How does an antibody hold on to a surface where charged and greasy groups sit side by side? The site here is mostly helical, with arginines and acidic residues set among small hydrophobic patches and a few loops. A binder has to cover the nonpolar parts while leaving the charges either a partner or access to water.

The target is an Asp23/Gls24 family envelope stress response protein from a Chloroflexota bacterium, and the binder is an antibody Fv. Every structure and every effect on binding described here comes from computation, not experiment.

Target sequence: MSEQLGTVTVAPDVIREIVRQTARAIPGVARMDTFQSPRVNRLLTARAATGIALDLDADLATIDLFIIAEPDAPMLSLGQTLQREIQRAVEDGLGMSVKQINVHIEDVADRFATTPE

Starting design: VH: DVQLQESGPSLVKPSQTLSLTCSVTGDTMTSLFWSWIRKFPGNRLEYMGFVSVAGNTKYNPSLKSRISITRDTSKNQYYLDLNSVTTEDTATYYCANDLLEYWGQGTLVTVSA VL: DIVLTQSPATLSVTPGNSVSLSCRASQSIDEMFHWYQQKSHESPRLLIKYAMWRSSGIPSRFSGSGSGTDFTLSINSVETEDFGMYFCQQTFEYPETFGGGTKLEIK

The two are predicted to dock like this:
């Protein structure tokens, strides 16, 4: 290994943004499960803002993804597709190792409602 | 939208290195992967490999050590080098982004003595 | 490598009629399966992603179905602009592979 002036690391917010972009591109994902609450503690701030909880142990990532699914999306298929595409984005795209990807389908979008967001 | 354009020589001699450039314009901020694909005479498509936004590469094992995909992010260009070509490498070469949503127009490369 | 077998190799149709194109995988690939169209003198265009989901801008006369090993692209009321080559692709495992194509031509 050549001498380096320092290390190159990927900031957690960058990882979460790549994961978010990847998830939103998958058909059947209506939106990330985010929330605004005056009672959200600091340990949950990134989860609240992005719908993603990220745990990095050295260069090994555990990713918890929280989404709102489209109506009639095949839920098992959606979860498996998300796992595969997020793994590809993180491992092949960012060069990081993935330990685990947990997909949490928190709710289903209302078929006929106007989105309040 | 993203626009991709392949460029390079249309004729390469056997045993030489085929070198192509993919020039990308438009909104590139959401793309994670830049891929090369080729279409042989007879309509067979082969995925060749990618370079990622972080510079990682992954190549089709059928091409092994013959292929190199690199990038110059300051020019928004992506490069394919395929060394030791034979007439079996004659194909139309395409670059594409991510889930192959946007493709270049393709460039025919003929390998002939 | 996962082999995708497309049938028929050529499909002749009168505009206005409906057709179905088949692609069969050599092993289960779940829904990691995509359809492309390539018209004469054009680059491939993504039609259907993840077996059933139309890509942006694709007319509703195109629909995809299937999971696992057997996949179908349906075109209701074929229009003259639909003639060309159709390819399937799997992204279930590396390396990604394509089917051999189906040529859709005017009868």
């Amino acid at each position: 290994m050549s001498e380096q002036l320092g290390t190159v690391t990927v900031a957690p917010d960058v990882i979460r943004e790549i994961v978010r972009q990847t998830a939103r591109a998958i058909p059947g994902v209506a939106r990330m499960d985010t929330f605004q609450s005056p009672r959200v503690n600091r340990l949950l701030t990134a989860r609240a803002a992005t719908g993603i909880a990220l745990d990095l142990d050295a260069d090994l990532a555990t990713i918890d993804l929280f989404i709102i699914a489209e109506p009639d999306a095949p839920m098992l298929s959606l979860g498996q597709t998300l796992q595969r595409e997020i793994q590809r984005a993180v491992e092949d795209g960012l060069g990081m190792s993935v330990k685990q990807i947990n997909v949490h389908i928190e709710d289903v979008a209302d078929r006929f409602a106007t989105t309040p967001e | 939208d993203v626009q991709l354009q392949e460029s390079g020589p249309s004729l390469v001699k056997p045993s030489q290195t085929l070198s192509l450039t993919c020039s990308v314009t438009g909104d590139t901020m959401t793309s994670l992967f830049w891929s090369w694909i080729r279409k042989f005479p007879g309509n067979r498509l082969e995925y060749m490999g990618f370079v990622s936004v972080a510079g990682n590469t992954k190549y089709n094992p059928s091409l092994k050590s013959r292929i190199s995909i690199t990038r110059d992010t300051s020019k928004n260009q992506y490069y394919l080098d395929l060394n030791s070509v034979t007439t079996e490498d004659t194909a139309t070469y395409y670059c594409a982004n991510d889930l192959l949503e946007y493709w270049g127009q393709g460039t025919l490369v003929t390998v002939s003595a | 490598d996962i082999v995708l077998t497309q049938s028929p190799a050529t499909l002749s149709v009168t505009p206005g009629n409906s057709v179905s194109l088949s692609c069969r995988a050599s092993q289960s690939i779940d829904e990691m399966f995509h359809w492309y169209q390539q018209k004469s003198h054009e680059s491939p265009r993504l039609l259907i992603k993840y077996a059933m989901w139309r890509s942006s801008g694709i007319p509703s006369r195109f629909s995809g179905s299937g999971s696992g090993t057997d996949f179908t692209l349906s075109i209701n009321s074929v229009e003259t602009e639909d003639f060309g080559m159709y390819f399937c692709q799997q992204t279930f495992e590396y390396p990604e592979t394509f089917g051999g194509g189906t040529k859709l031509e005017i009868k």

Heavy and light chain residues carry the prefixes H: and L:, and target residues have none. Numbering runs sequentially along each chain rather than following an antibody scheme.

At the start, the heavy chain covers I18 and the stretch from R88 to L94, while the light chain lies across P27 and the helix face from S77 to E85. Each step changes the best design so far and is compared with it.

Step 1 is H:V53I, in CDR-H2, where the valine only grazes G93. The change is predicted to improve binding and is carried forward. The isoleucine makes no steady contact with the target. Across the interface, though, L:D30 gains a salt bridge with R84 and L:F92 loses its backbone hydrogen bond to that arginine. A small adjustment in how the Fv sits may be responsible, since the local contacts do not explain the gain.

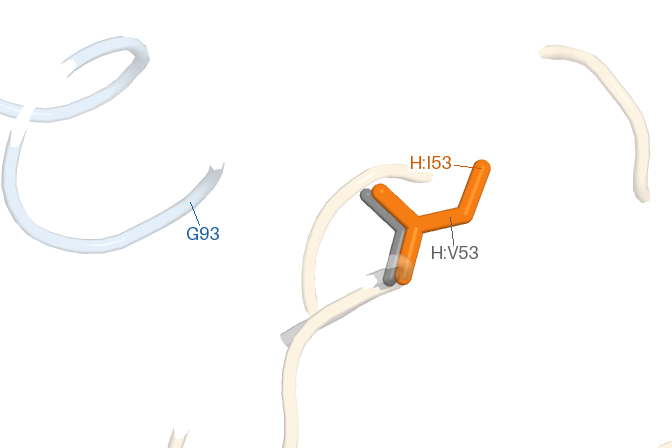
H:V53I near G93, with the old side chain in gray, the new one in orange and the target in blue. The close-ups each come from a single predicted structure, whose polar contacts are dashed; the text follows the consensus of the predictions, so the two can differ.

Step 2 moves next door with H:A54V. The alanine rests against L94. Predicted binding is about the same, so the alanine stays. Valine packs on the same leucine, which suggests room for a slightly larger nonpolar group but little reward for it.

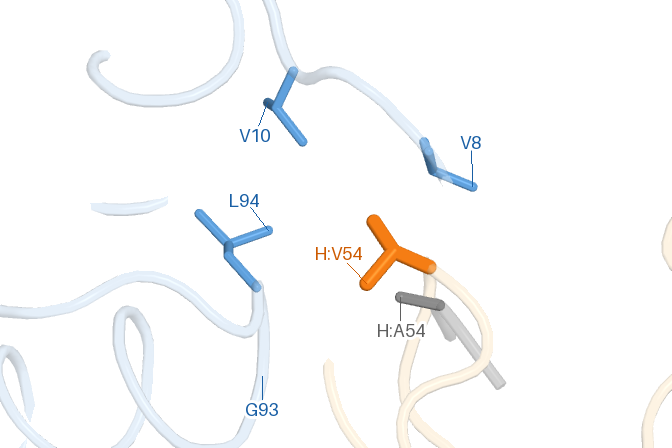
H:A54V with V8, V10, G93 and L94.

Step 3 combines H:A54H/L:E31Q/L:K49W/L:Y50H. H:A54 touches L94, L:E31 brushes S77, and the framework residue L:K49 lies against P27. L:Y50, in CDR-L2, packs on I26, P27, T81 and E85 and hydrogen bonds to E85. This variant is a far poorer predicted binder, and the model cannot place it reliably on the target. Trading the well-connected tyrosine for a smaller, more polar ring is a plausible cause, but the changes cannot be separated.

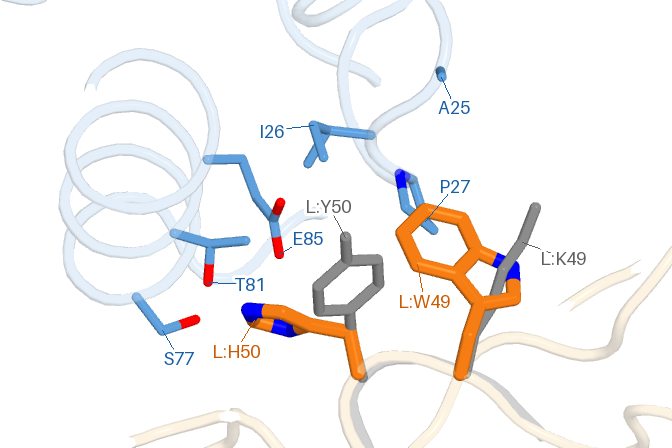
L:K49W and L:Y50H laid onto the earlier pose, with I26, P27, T81 and E85.

Step 4 tries H:F33L/H:F50D/H:K58Y/L:Y50I. H:F33, in CDR-H1, spreads over R88, A89, D92 and G93. In CDR-H2, H:F50 packs on D92 and H:K58 forms a salt bridge with it, while L:Y50 spans P27 and E85. The set is computed to be strongly unfavorable, with no trustworthy pose. It takes the rings from H:33 and L:50, removes a positive partner of D92 and brings an acid close to it. Any of these could contribute.

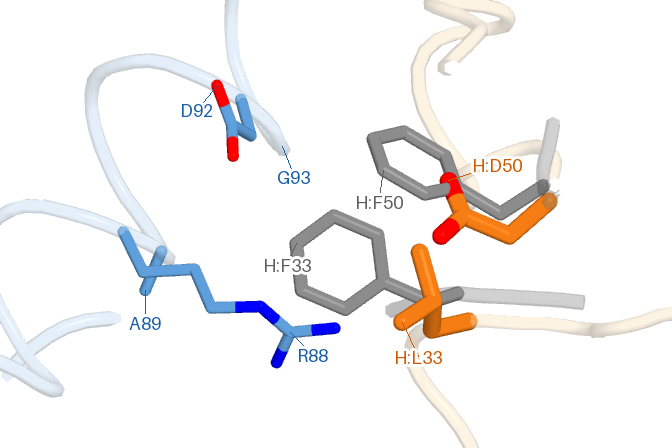
H:F33L and H:F50D laid onto the earlier pose, with R88, A89, D92 and G93.

Step 5 is H:D98G, at a CDR-H3 aspartate with no steady target contact. It is predicted to impair binding. Glycine makes no contact either, so the contacts offer no explanation. One possibility is that the aspartate helps shape this short loop and glycine leaves it too flexible.

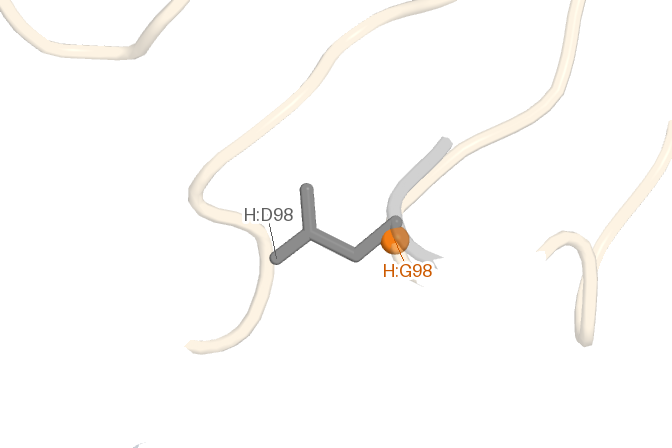
H:D98G, with no target residue close enough to be drawn.

Step 6 makes L:E96Q in CDR-L3, where the glutamate forms a salt bridge with R88. Predicted binding hardly moves, and the glutamate is kept. Glutamine has no lasting contact with the target, so the bridge seems to be worth little on balance. Pairing two charges means partly stripping both of water, which can cancel much of their attraction.

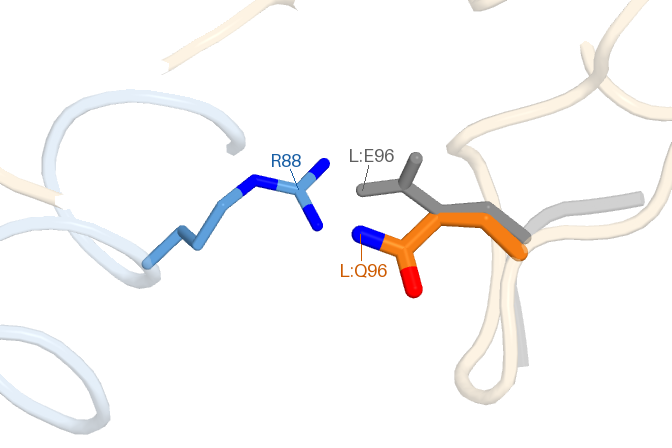
L:E96Q beside R88.

In step 7, H:T30F replaces a threonine that just reaches Q21. The change is computed to be roughly neutral and is not kept. The phenylalanine does pack on Q21, but a ring against a polar side chain at the rim probably buries little useful surface.

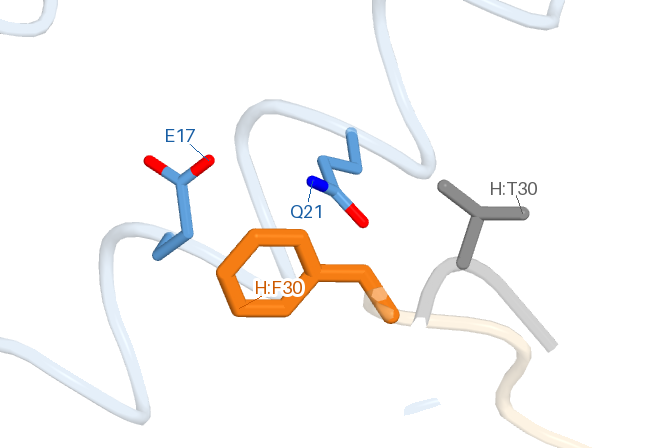
H:T30F with E17 and Q21.

Step 8 is H:F50K, at the ring that packs on D92. The variant is neither a better nor a poorer predicted binder, and the phenylalanine remains. Lysine forms a salt bridge with D92 but also comes close to the positive R88. Meanwhile, H:N56 moves its hydrogen bond from the backbone of D92 to that of G93, and H:A54 loses L94. With opposite charges so near each other on the target, attraction and repulsion may roughly cancel.

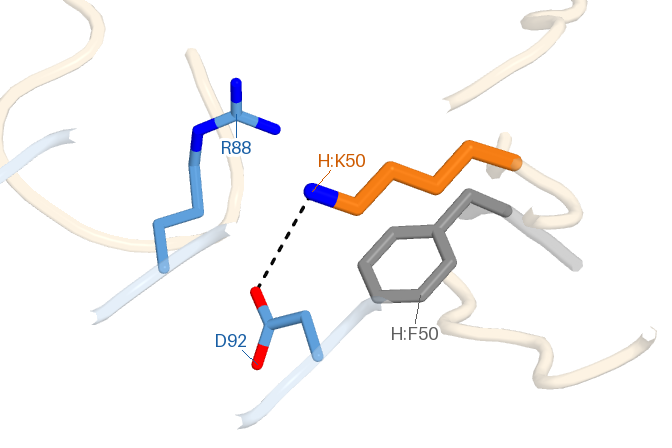
H:F50K with R88 and D92.

Step 9 turns to CDR-L2 with L:W53L. The tryptophan lies on the loop residues P27 and G28. This single change is predicted to impair binding severely, and no dependable pose emerges. Proline and glycine offer a shallow surface well suited to a broad, flat ring. Leucine is hydrophobic too, but probably lacks the reach and shape to cover it.

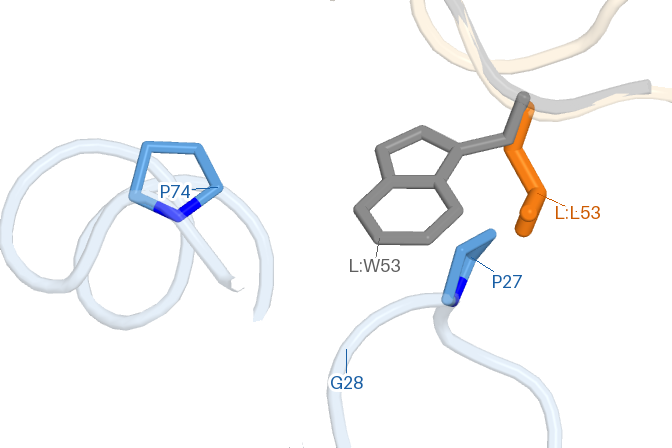
L:W53L laid onto the earlier pose, with P27, G28 and P74.

Step 10 replaces the same tryptophan over P27 and G28, this time with L:W53R. The result is a much poorer predicted binder. Arginine hydrogen bonds to the backbone of R24, and the heavy chain picks up contacts from H:T30 to Q21 and from H:L32 to L94. However, H:F50 leaves D92, L:M32 leaves R84 and L:K49 leaves P27. Neither a greasy side chain nor a long charged one substitutes for the indole, which suggests that its flat face helps seat the whole Fv.

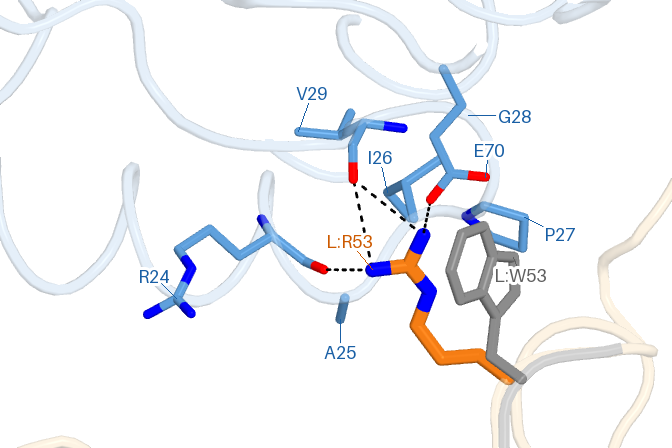
L:W53R with R24, P27 and G28, the old binder laid onto the new pose.

Step 11 brings H:L32Y/H:K58Y/L:D30T/L:Y50F. H:L32 packs on I18, A89 and G93, H:K58 pairs with D92, L:D30 pairs with R84, and L:Y50 both covers P27 and hydrogen bonds to E85. Together the changes are computed to be highly unfavorable, leaving the pose uncertain. The variant gives up those charge pairs and the tyrosine hydroxyl, and adds bulk at H:32. Which matters most is unresolved.

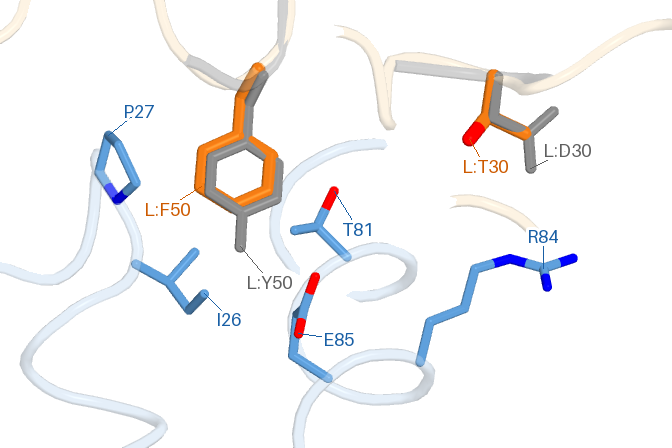
L:Y50F and L:D30T laid onto the earlier pose, with P27, T81, R84 and E85.

Step 12 is H:F33N/L:E31D/L:K49W/L:F92R. Beforehand, H:F33 covers the patch from R88 to G93, L:E31 grazes S77, L:K49 touches P27 and L:F92 packs on R84. Predicted binding is greatly impaired, and the Fv shifts on the target. H:N33 now packs and hydrogen bonds at Q21, L:D31 brushes T34, L:W49 finds no steady partner, and L:R92 lies against the like-charged R31. H:L32 and H:S52 both lose G93. Polar replacements for the two phenylalanines may have helped unseat the original pose, though neither is tested alone.

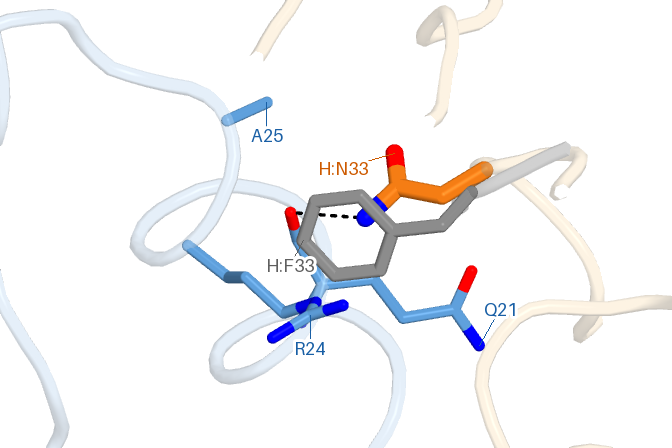
H:F33N with Q21, R24 and A25, the old binder laid onto the new pose.

Step 13 tests H:F33L/H:F50Q/H:L99F/L:E96R. H:F33 and H:F50 meet the target around D92, H:L99 skims E85, and L:E96 pairs with R88. The combination is computed to be unfavorable. H:L33 only brushes R88, D92 and G93, L:R96 puts a positive charge near R88, and H:N56 loses its hydrogen bond. There are gains as well: H:Q50 hydrogen bonds to D92, H:K58 packs on it, H:F99 reaches A25 and H:D98 pairs with R88. These apparently fail to offset the thinner packing and the repulsion.

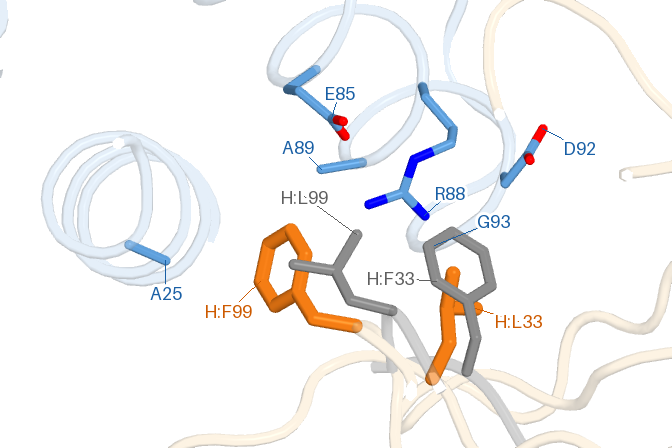
H:F33L and H:L99F with A25, E85, R88, D92 and G93.

Step 14 is H:L32F, at the CDR-H1 leucine that contacts I18, A89 and G93. It gives a poorer predicted binder. The ring keeps only I18, so it probably fits the space between the helices less well. At R84, the L:D30 salt bridge disappears and the L:F92 backbone hydrogen bond returns, reversing the exchange seen in step 1.

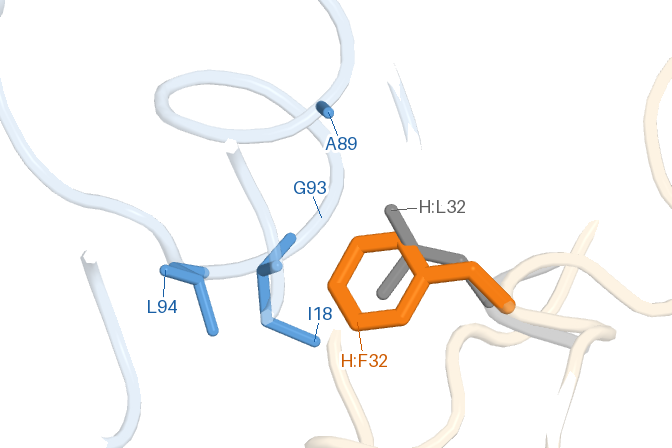
H:L32F with I18, A89, G93 and L94.

Step 15 swaps isomers in CDR-H3 with H:L99I, where the leucine barely reaches E85. Predicted binding is essentially unchanged, and leucine stays. Isoleucine has no steady contact, consistent with a position that adds little directly to the interface.

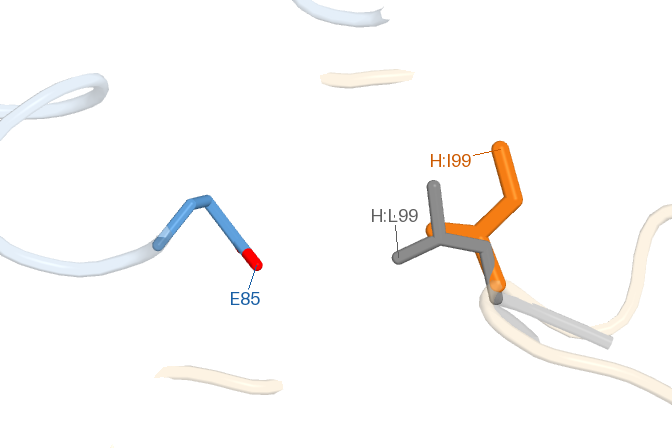
H:L99I near E85.

Step 16 combines H:A54V/L:D30E/L:E31A/L:F92L. H:A54 sits on L94 and L:E31 grazes S77, while L:D30 pairs with R84 and L:F92 packs on it. The set is predicted to improve binding and becomes the best design so far. H:V54 still touches L94, L:E30 keeps the salt bridge, L:L92 keeps the packing, and L:A31 lightly touches S77 and T81. In CDR-L2, L:M52 now packs on P74 and L:W53 extends to A73.

Since H:A54V alone made little difference, the light chain changes are likely involved. A longer acid at L:30 and smaller side chains at L:31 and L:92 may let that chain settle closer, but none can be credited individually.

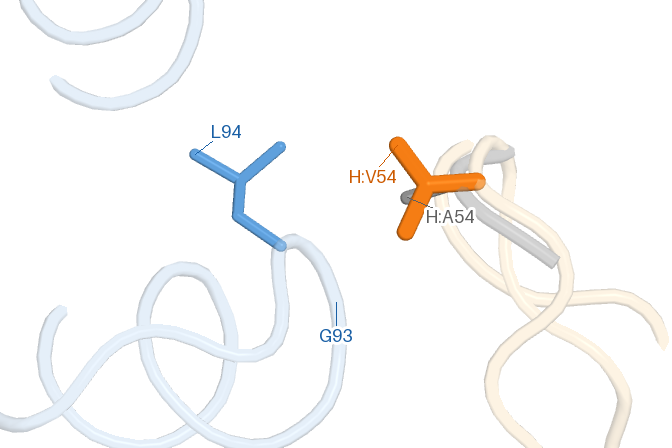
H:A54V with G93 and L94.

Step 17, made on this updated design, is H:T30V/H:F33W/H:I53D/L:T91A. H:T30 and H:I53 lightly touch Q21 and G93 respectively, H:F33 covers R88, A89, D92 and G93, and L:T91 makes a backbone hydrogen bond with R88. The changes are computed to be unfavorable and are dropped. Tryptophan keeps much of the patch but loses A89, H:V30 and H:D53 have no steady contacts, and L:A91 merely grazes R88. The looser fit around R88 and A89 could account for the loss, as could the new charge at H:53.

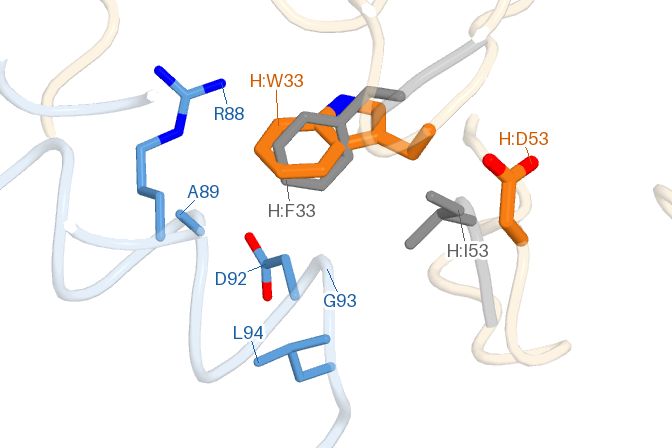
H:F33W and H:I53D with R88, A89, D92, G93 and L94.

Step 18 is H:L32V/L:E30S/L:L92F/L:E96V. H:L32 packs on I18 and A89, L:E30 and L:L92 both engage R84, and L:E96 pairs with R88. The variant is a poorer predicted binder and is set aside. H:V32 touches I18 and G93 but misses A89. L:F92 packs on R84 and regains its backbone hydrogen bond, but L:S30 only brushes Q80 and L:V96 has no steady contact. Because losing the R88 bridge alone cost little in step 6, the lost R84 bridge and altered packing are the likelier causes.

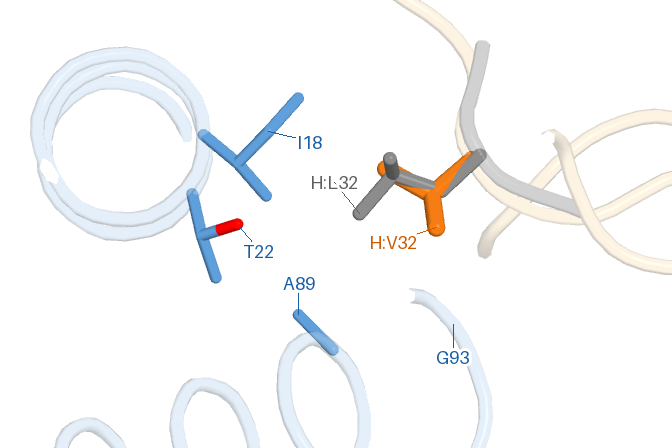
H:L32V with I18, T22, A89 and G93.

The best design overall is the one from step 16, carrying H:V53I/H:A54V/L:D30E/L:E31A/L:F92L. It is a far better predicted binder than the starting design, and its interface is modelled with confidence.

Final design: VH: DVQLQESGPSLVKPSQTLSLTCSVTGDTMTSLFWSWIRKFPGNRLEYMGFVSIVGNTKYNPSLKSRISITRDTSKNQYYLDLNSVTTEDTATYYCANDLLEYWGQGTLVTVSA VL: DIVLTQSPATLSVTPGNSVSLSCRASQSIEAMFHWYQQKSHESPRLLIKYAMWRSSGIPSRFSGSGSGTDFTLSINSVETEDFGMYFCQQTLEYPETFGGGTKLEIK

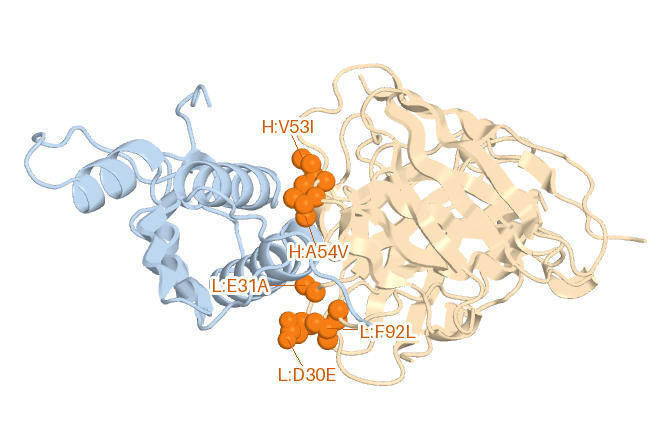
The whole final complex, with the target in pale blue, the binder in pale orange and the side chains that differ from the start as orange spheres.

For this target, the predictions favor flat aromatic cover over the P27 loop and closely fitted packing around A89. The clearest case is tryptophan at L:53, followed by leucine at H:32 against I18 and A89. Tyrosine at L:50, spanning P27 and E85, and phenylalanine at H:33, over R88 to G93, also look worth keeping. Every variant that replaces either fares worse, though always alongside other changes.

Among the charges, the predictions favor an acid at L:30 facing R84 and lysine at H:58 facing D92, again without a test of either alone. The bridge from L:96 to R88 appears dispensable. The best design also has isoleucine at H:53, a small nonpolar residue on L94 at H:54, alanine at L:31 and leucine against R84 at L:92.

The predictions argue against leucine or arginine at L:53, a ring at H:32 and glycine at H:98. They also suggest caution with positive charges near R88, and they show no benefit from extra bulk at H:30 on the rim. Here a new contact seems to count for less than preserving the fit of the residues that seat the Fv.